The target was the ribonuclease P protein component of an unclassified Oleiphilus.

Target sequence: MTETSDKTFPKSIRLLNAKDYSEVFSSVDIKISTQFFLCLARKRHDTNPRLGIIVAKKNVRLAVNRNRVKRLLRESFRHHKQDIPSYDIVLLAKHSSNQAEAEKISKELQYVWRKLKQKAKS

Starting nanobody, numbered sequentially along the chain: EVQLVESGGGLVQAGGSLRLSCAASGSTLSDNINRWYRQAPGKQRELVASILLDGSTYYVDSVKGRFTISRDNAENTLYLQMNSLKPEDTAVYYCWDLDLGDSLEKYWGQGTQVTVSS

In silico complex, binder last:
Amino acid sequence: MTETSDKTFPKSIRLLNAKDYSEVFSSVDIKISTQFFLCLARKRHDTNPRLGIIVAKKNVRLAVNRNRVKRLLRESFRHHKQDIPSYDIVLLAKHSSNQAEAEKISKELQYVWRKLKQKAKS
Amino acid sequence: EVQLVESGGGLVQAGGSLRLSCAASGSTLSDNINRWYRQAPGKQRELVASILLDGSTYYVDSVKGRFTISRDNAENTLYLQMNSLKPEDTAVYYCWDLDLGDSLEKYWGQGTQVTVSS
Repeated sequence: MTETSDKTFPKSIRLLNAKDYSEVFSSVDIKISTQFFLCLARKRHDTNPRLGIIVAKKNVRLAVNRNRVKRLLRESFRHHKQDIPSYDIVLLAKHSSNQAEAEKISKELQYVWRKLKQKAKS
Repeated sequence: EVQLVESGGGLVQAGGSLRLSCAASGSTLSDNINRWYRQAPGKQRELVASILLDGSTYYVDSVKGRFTISRDNAENTLYLQMNSLKPEDTAVYYCWDLDLGDSLEKYWGQGTQVTVSS
């Protein structure tokens, strides 16, 4: 398999288990809060960023909507990975994402990645 | 107002067991991320165990296999079952709640003393 920022979401760019998530929550280096998302990031020593997604049932009640939000998050991360700094990133979907149009979600995610890059340089 | 109240601490002989409780008001624990921390005399506060929204758990190596974190959603209470206690487990134990609302607020309990005699 090739080393590319292609359409797949391989294990090498994902937070895989409760330990991975817990370590981000223990030491948050960057926090970005937007209308639709809360982004928590912890600096990595490796070269690639990793993404963990939380779409809680209390925030997005219908499974079809949770899966839609997760898909949009994974797609945005994959498309922008080259510009995302090497952090372990947890994205939490807020209740407001439940009703949001895909275009608005995508636009806000671009803002999140840009803001993360800016904060990573400080 | 969020309040976290720990109980169940005390003096116990090595090898013994204790169950800590953390009753929460003003926050729904099952909607959040919950943890137990501990602080031994002269040391920094350290993570002991975490429980996530989906009920998955994480433990530091020194307590793995001996301690169990759990949550009772109906009673809005977090637990730490501590078995096979050792003198090095002596510490003040703190309940911790991370409210996953828009501002990401952290709340601490007052702590409960656990003392393990040799």

All structures and binding outcomes here were computed predictions, with no experimental measurement behind them.

When it came to D31E+Y58H, predicted binding to the target got worse. In the binder's CDR1, Glu31 lay against target Lys58 just as Asp31 had. In CDR2, Tyr58 had rested on target Lys19, while His58 also reached Ala18 and Ser22 of the same helix. The wider contact did not explain the loss, and neither swap could be blamed alone. The starting nanobody remained the working design.

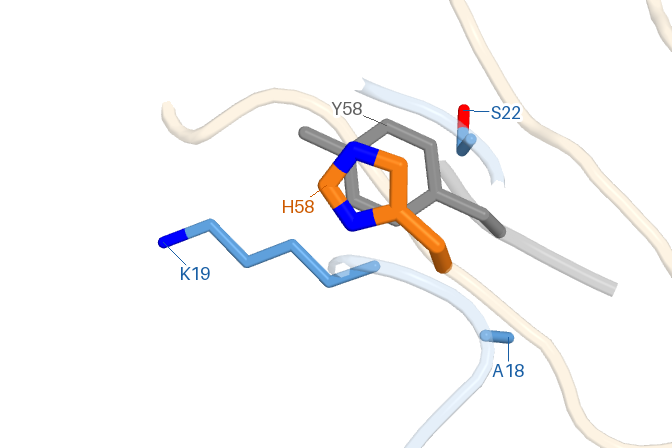
Y58H beside target Ala18, Lys19 and Ser22, with the old side chain in gray, the new one in orange and target residues in blue. These views use one predicted model apiece and draw its polar contacts as dashes; the description keeps to bonds found in a majority of the models.

L98F+L104F was a predicted gain for binding. In CDR3, Phe98 kept the leucine's contact with target Phe25. Phe104 stayed on target Leu38 but exchanged Leu40 for Leu92 and Lys94, while binder Leu100 came away from Leu92. The larger aromatic rings probably covered this mostly hydrophobic surface more fully, although their separate shares were unknown. Both swaps entered the working design.

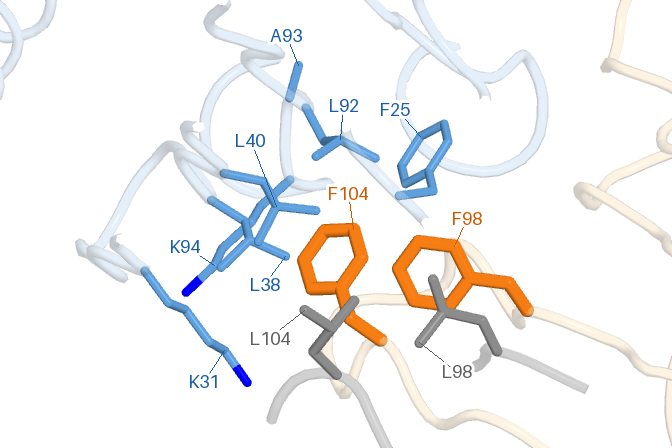
L98F+L104F among target residues including Phe25, Leu38, Leu40, Leu92 and Lys94.

For the mutant S56Y, the computed verdict was destabilizing for binding. Ser56 in CDR2 had only grazed target Ala18, and the much larger tyrosine did no more. The ring found no new packing at this edge of the interface, though the contacts did not show why it did harm. Serine was retained.

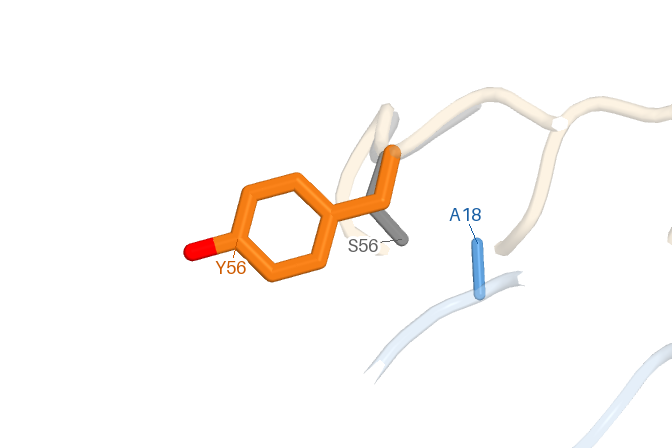
S56Y near target Ala18.

According to the structural model, S50G+T57R sharply decreased binding to the target. In CDR2, Ser50 had brushed target Ser22 and Thr57 had brushed Ala18, but the mutant could not be placed reliably on the target. Glycine may have loosened the binder's backbone, or arginine may have been unwelcome near a helix bearing target Lys19. The two possibilities were not separated, and both swaps were dropped.

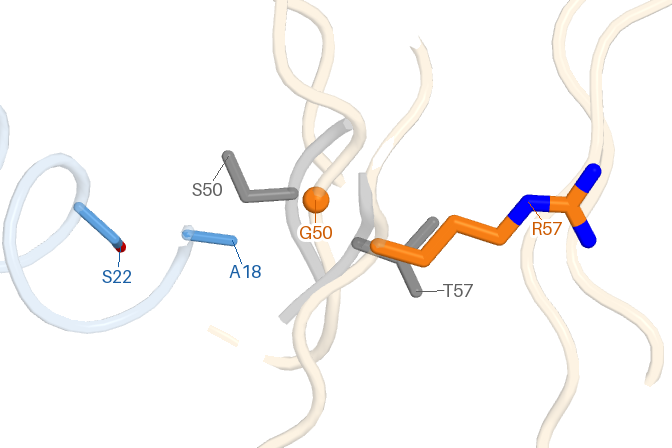
S50G+T57R with target Ala18 and Ser22.

Relative to the working design, I33V did not appreciably alter the predicted association with the target. Valine at this CDR1 position sat against target Phe25 as isoleucine had. Both are branched and nonpolar, so the contact apparently could spare a carbon. With nothing gained, Ile33 stayed.

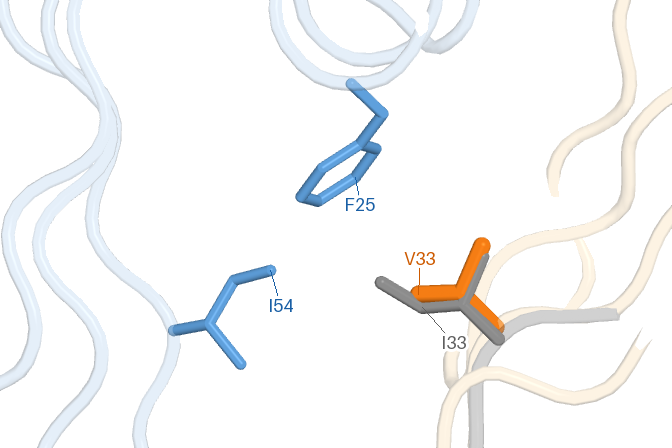
I33V beside target Phe25 and Ile54.

With F104V, modelled binding got much worse. Phe104 in CDR3 had spanned target Leu38, Leu92 and Lys94, whereas the valine mutant had no dependable bound arrangement. Valine is hydrophobic too, but was probably too short to bridge the target's strand leucines and the nearby lysine. Phe104 was kept.

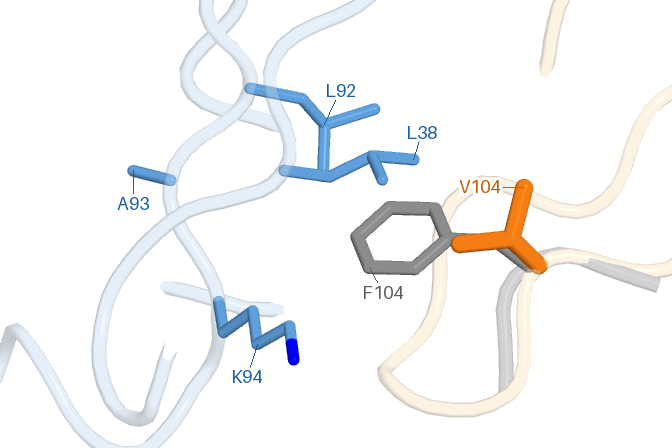
F104V with target Leu38, Leu92, Ala93 and Lys94.

E105P was a gain for predicted binding. Neither glutamate nor proline at this CDR3 position held a lasting contact with the target, but binder Asp102 now settled against target Lys94. The benefit therefore seemed indirect: proline restricts the backbone and may have steadied the loop next to Phe104. Pro105 was carried forward.

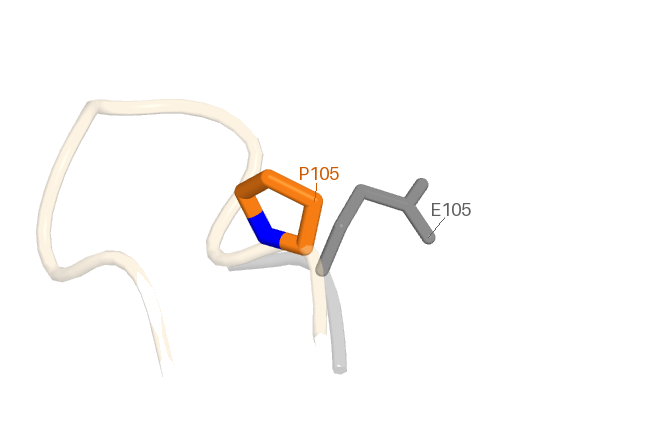
E105P, with no target residue close enough to be drawn.

The computed verdict on L52Y+S56H was strongly destabilizing for binding. Leu52 in CDR2 had lain against target Ala18 and Tyr21. Tyr52 kept those partners, added Ser22 and Phe25, and hydrogen-bonded to the backbone of Ala18 and Ser22. Binder His56, like serine, only skimmed Ala18, and binder Asp102 lost its contact with target Lys94. The richer contacts did not account for so large a loss; crowding by tyrosine was possible, as was a cost from histidine. Neither swap was adopted.

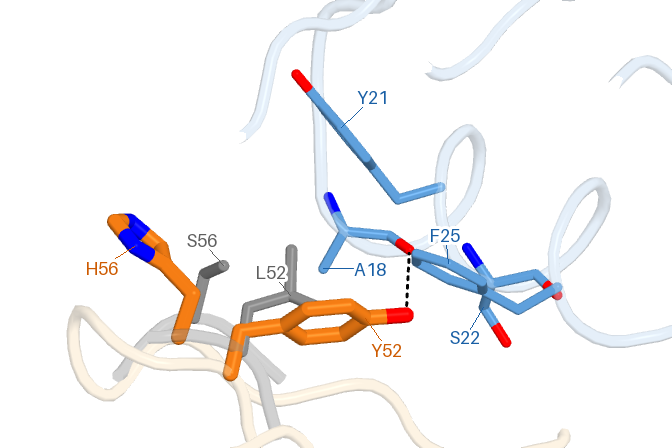
L52Y+S56H beside target Ala18, Tyr21, Ser22 and Phe25.

In the structural model, D99Q+L100I decreased binding to the target. Asp99 in CDR3 had formed a salt bridge with target Lys58, whereas neutral Gln99 made no persistent contact. Ile100 still rested on target Ala56, but its backbone hydrogen bond moved from Asn59 to Lys58, and binder Gly101 took up the bond to Asn59. Binder Asp102 also left target Lys94. Losing the charge pair was a plausible cause, though the leucine swap could have contributed. The working design was unchanged.

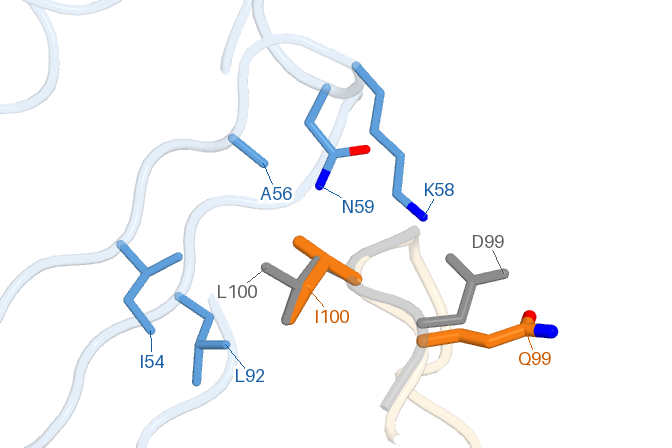
D99Q+L100I with target Ile54, Ala56, Lys58, Asn59 and Leu92.

Compared with the working design, R35V greatly weakened the predicted association. Arg35 in CDR1 had hydrogen-bonded to target Ser22 and Ser26, including the backbone of Ser22, and the short, nonpolar valine offered nothing in its place. The binder shifted, bringing its Leu47, Leu52 and Phe104 onto target Ser22, Phe25 and Leu40, respectively. Meanwhile its Asn32 and Asp99 lost their bonds to target Lys58, and its Leu53 left Ala56. Arginine thus appeared to set the position of the whole nanobody, and it was retained.

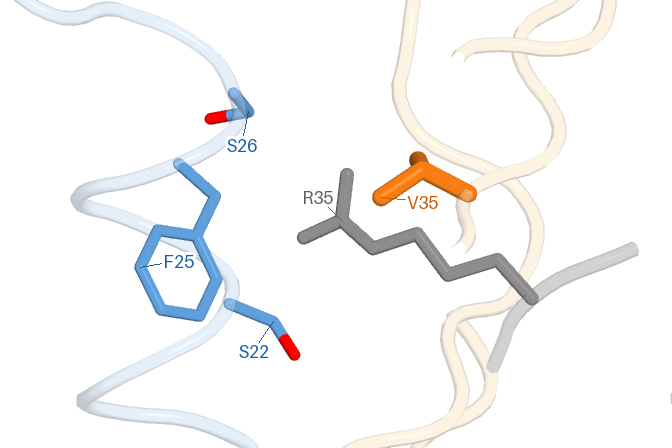
R35V beside target Ser22, Phe25 and Ser26.

As for L100E, predicted binding got far worse. Leu100 in CDR3 had nestled against target Ala56 while its backbone bonded to Asn59. With glutamate, no trustworthy placement of the binder emerged. A carboxylate is costly to strip of water and probably suited the nonpolar surroundings of target Ile54, Ala56 and Leu92 poorly, despite the lysines nearby. Leu100 stayed.

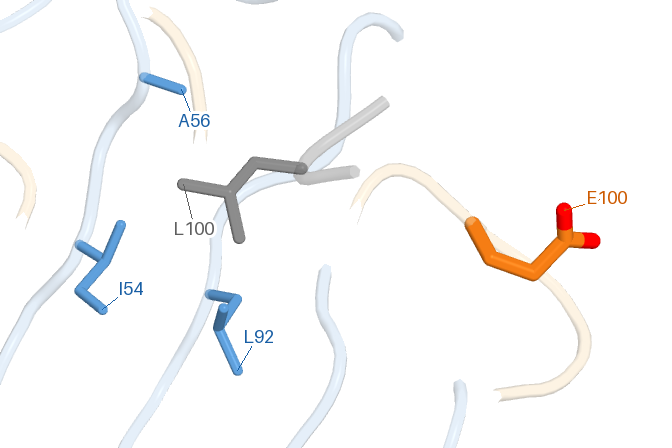
L100E laid onto the earlier design's pose, with target Ile54, Ala56 and Leu92.

L53N was a modelled gain for binding. Leu53 in CDR2 had pressed on target Ala56, whereas Asn53 only lightly met Ile54 and Ala56. The new contacts arose in CDR1: the backbone of Thr28 bonded to target Lys58, and Asp31 moved its packing from Lys58 to Lys57 and bonded to that residue's backbone. Binder Asp102 lost its contact with target Lys94. The smaller, polar asparagine may have let CDR1 settle more favorably on the target's basic loop. Asn53 joined the working design.

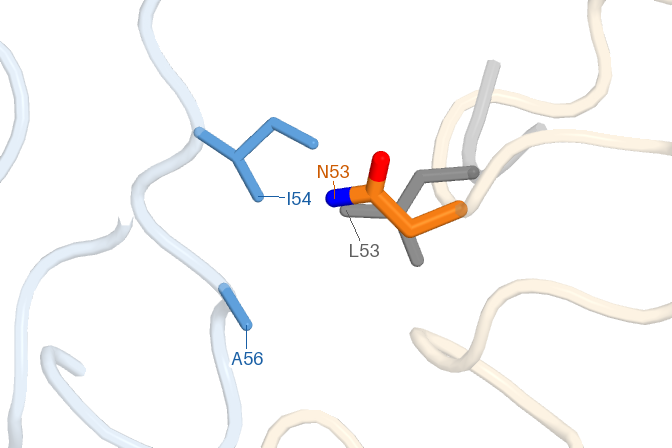
L53N near target Ile54 and Ala56.

The mutant D31Y was judged destabilizing for predicted binding. Asp31 in CDR1 had lain against target Lys57 and hydrogen-bonded to the backbone of Lys57 and Lys58. Tyr31 merely leaned on Lys58, and the backbone bond from binder Thr28 disappeared as well. A compact carboxylate readily accepts hydrogen bonds from backbone amides, a role the bulky ring apparently could not fill. Asp31 was kept.

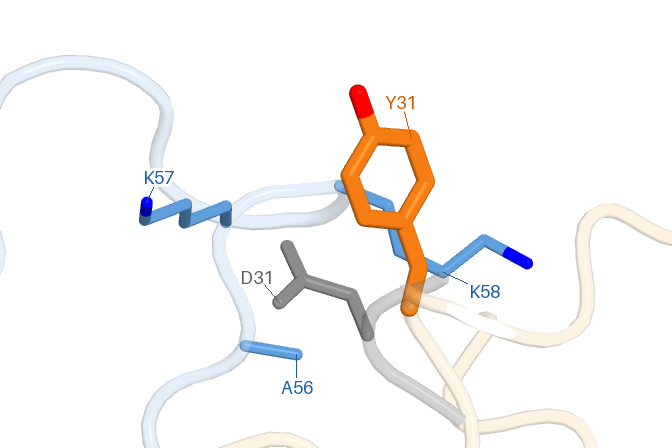
D31Y beside target Ala56, Lys57 and Lys58.

According to the model, N53I decreased binding to the target. Isoleucine restored firm CDR2 contact with target Ala56, where asparagine had made only a glancing one. Binder Asp31 gave up its hold on target Lys57 and returned to packing against Lys58, and binder Thr28 lost its backbone bond. This near reversal of L53N supported the inference that a bulky hydrophobe here hindered CDR1. Asn53 remained.

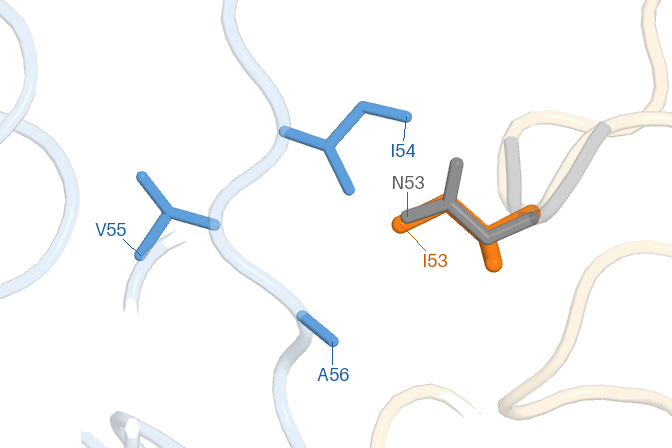
N53I with target Ile54, Val55 and Ala56.

Relative to the working design, S50G+L100V weakened the computed association with the target. Gly50 in CDR2 lost the serine's faint contact with target Ser22. Val100 in CDR3 preserved the backbone bond to target Asn59 but lay against Leu92 instead of Ala56, and binder Ser30 gained a backbone bond to target Lys58. Either the added flexibility or the shorter hydrophobe could have been responsible, and both swaps were set aside.

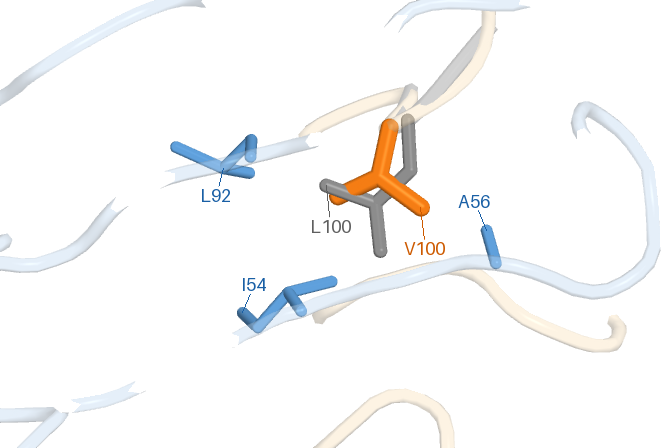
L100V near target Ile54, Ala56 and Leu92.

When it came to I33T, predicted binding got much worse. Thr33 in CDR1 still touched target Phe25, so the contacts alone did not explain the result. Valine, of almost the same shape, had been tolerated in an earlier working design, which suggested that the cost lay in placing a hydroxyl group against a nonpolar surface. Ile33 was retained.

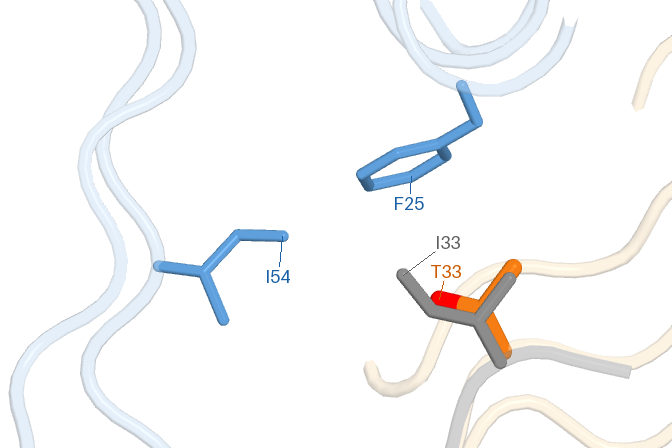
I33T beside target Phe25 and Ile54.

The best design overall carried L53N+L98F+L104F+E105P. Its predicted binding was far better than that of the starting nanobody, and its interface was modelled with confidence.

Final sequence: EVQLVESGGGLVQAGGSLRLSCAASGSTLSDNINRWYRQAPGKQRELVASILNDGSTYYVDSVKGRFTISRDNAENTLYLQMNSLKPEDTAVYYCWDFDLGDSFPKYWGQGTQVTVSS

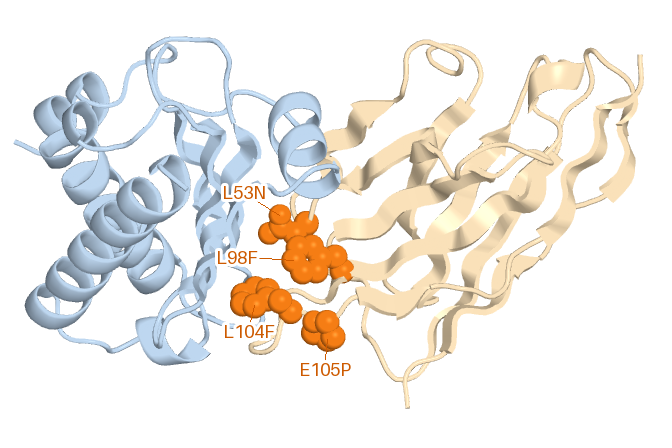
The whole final complex, with the target in pale blue, the binder in pale orange and the side chains that differ from the start as orange spheres.

The predictions favored a binder that covered the target's hydrophobic surface and secured it with polar bonds on either side. On that surface, binder Ile33 and Phe98 met target Phe25, Phe98 and Phe104 met Leu92, and Phe104 extended to Leu38 and Lys94. Position 33 needed a nonpolar side chain, either isoleucine or valine, and phenylalanines at 98 and 104 together outperformed leucines. Proline at 105 helped without a steady contact of its own.

Along the target's helix, the predictions favored binder Arg35 as a long hydrogen-bond donor to Ser22 and Ser26, with binder Leu52 and Tyr58 packed alongside. At the target's loop from Ala56 to Asn59, they favored binder Asp31 bonding to the backbone and Leu100 resting on Ala56, accompanied by bonds from binder Thr28, Asn32 and Asp99 to target Lys58. Binder position 53 did best as a lightly touching asparagine, and binder Asp102 finished against target His95.

The swaps to avoid, by these predictions, were a polar residue at binder position 33, a negative charge at 100, a short valine at 35 or 104, tyrosine at 31 or 56, and a bulky aliphatic side chain at 53. Glycine at 50, tyrosine at 52, arginine at 57, histidine at 58 and glutamine at 99 appeared only in losing pairs and so were less firmly excluded. Extra contact was no assurance of better predicted binding, which seemed to depend more on each side chain suiting its patch of the target while leaving its neighbors well placed.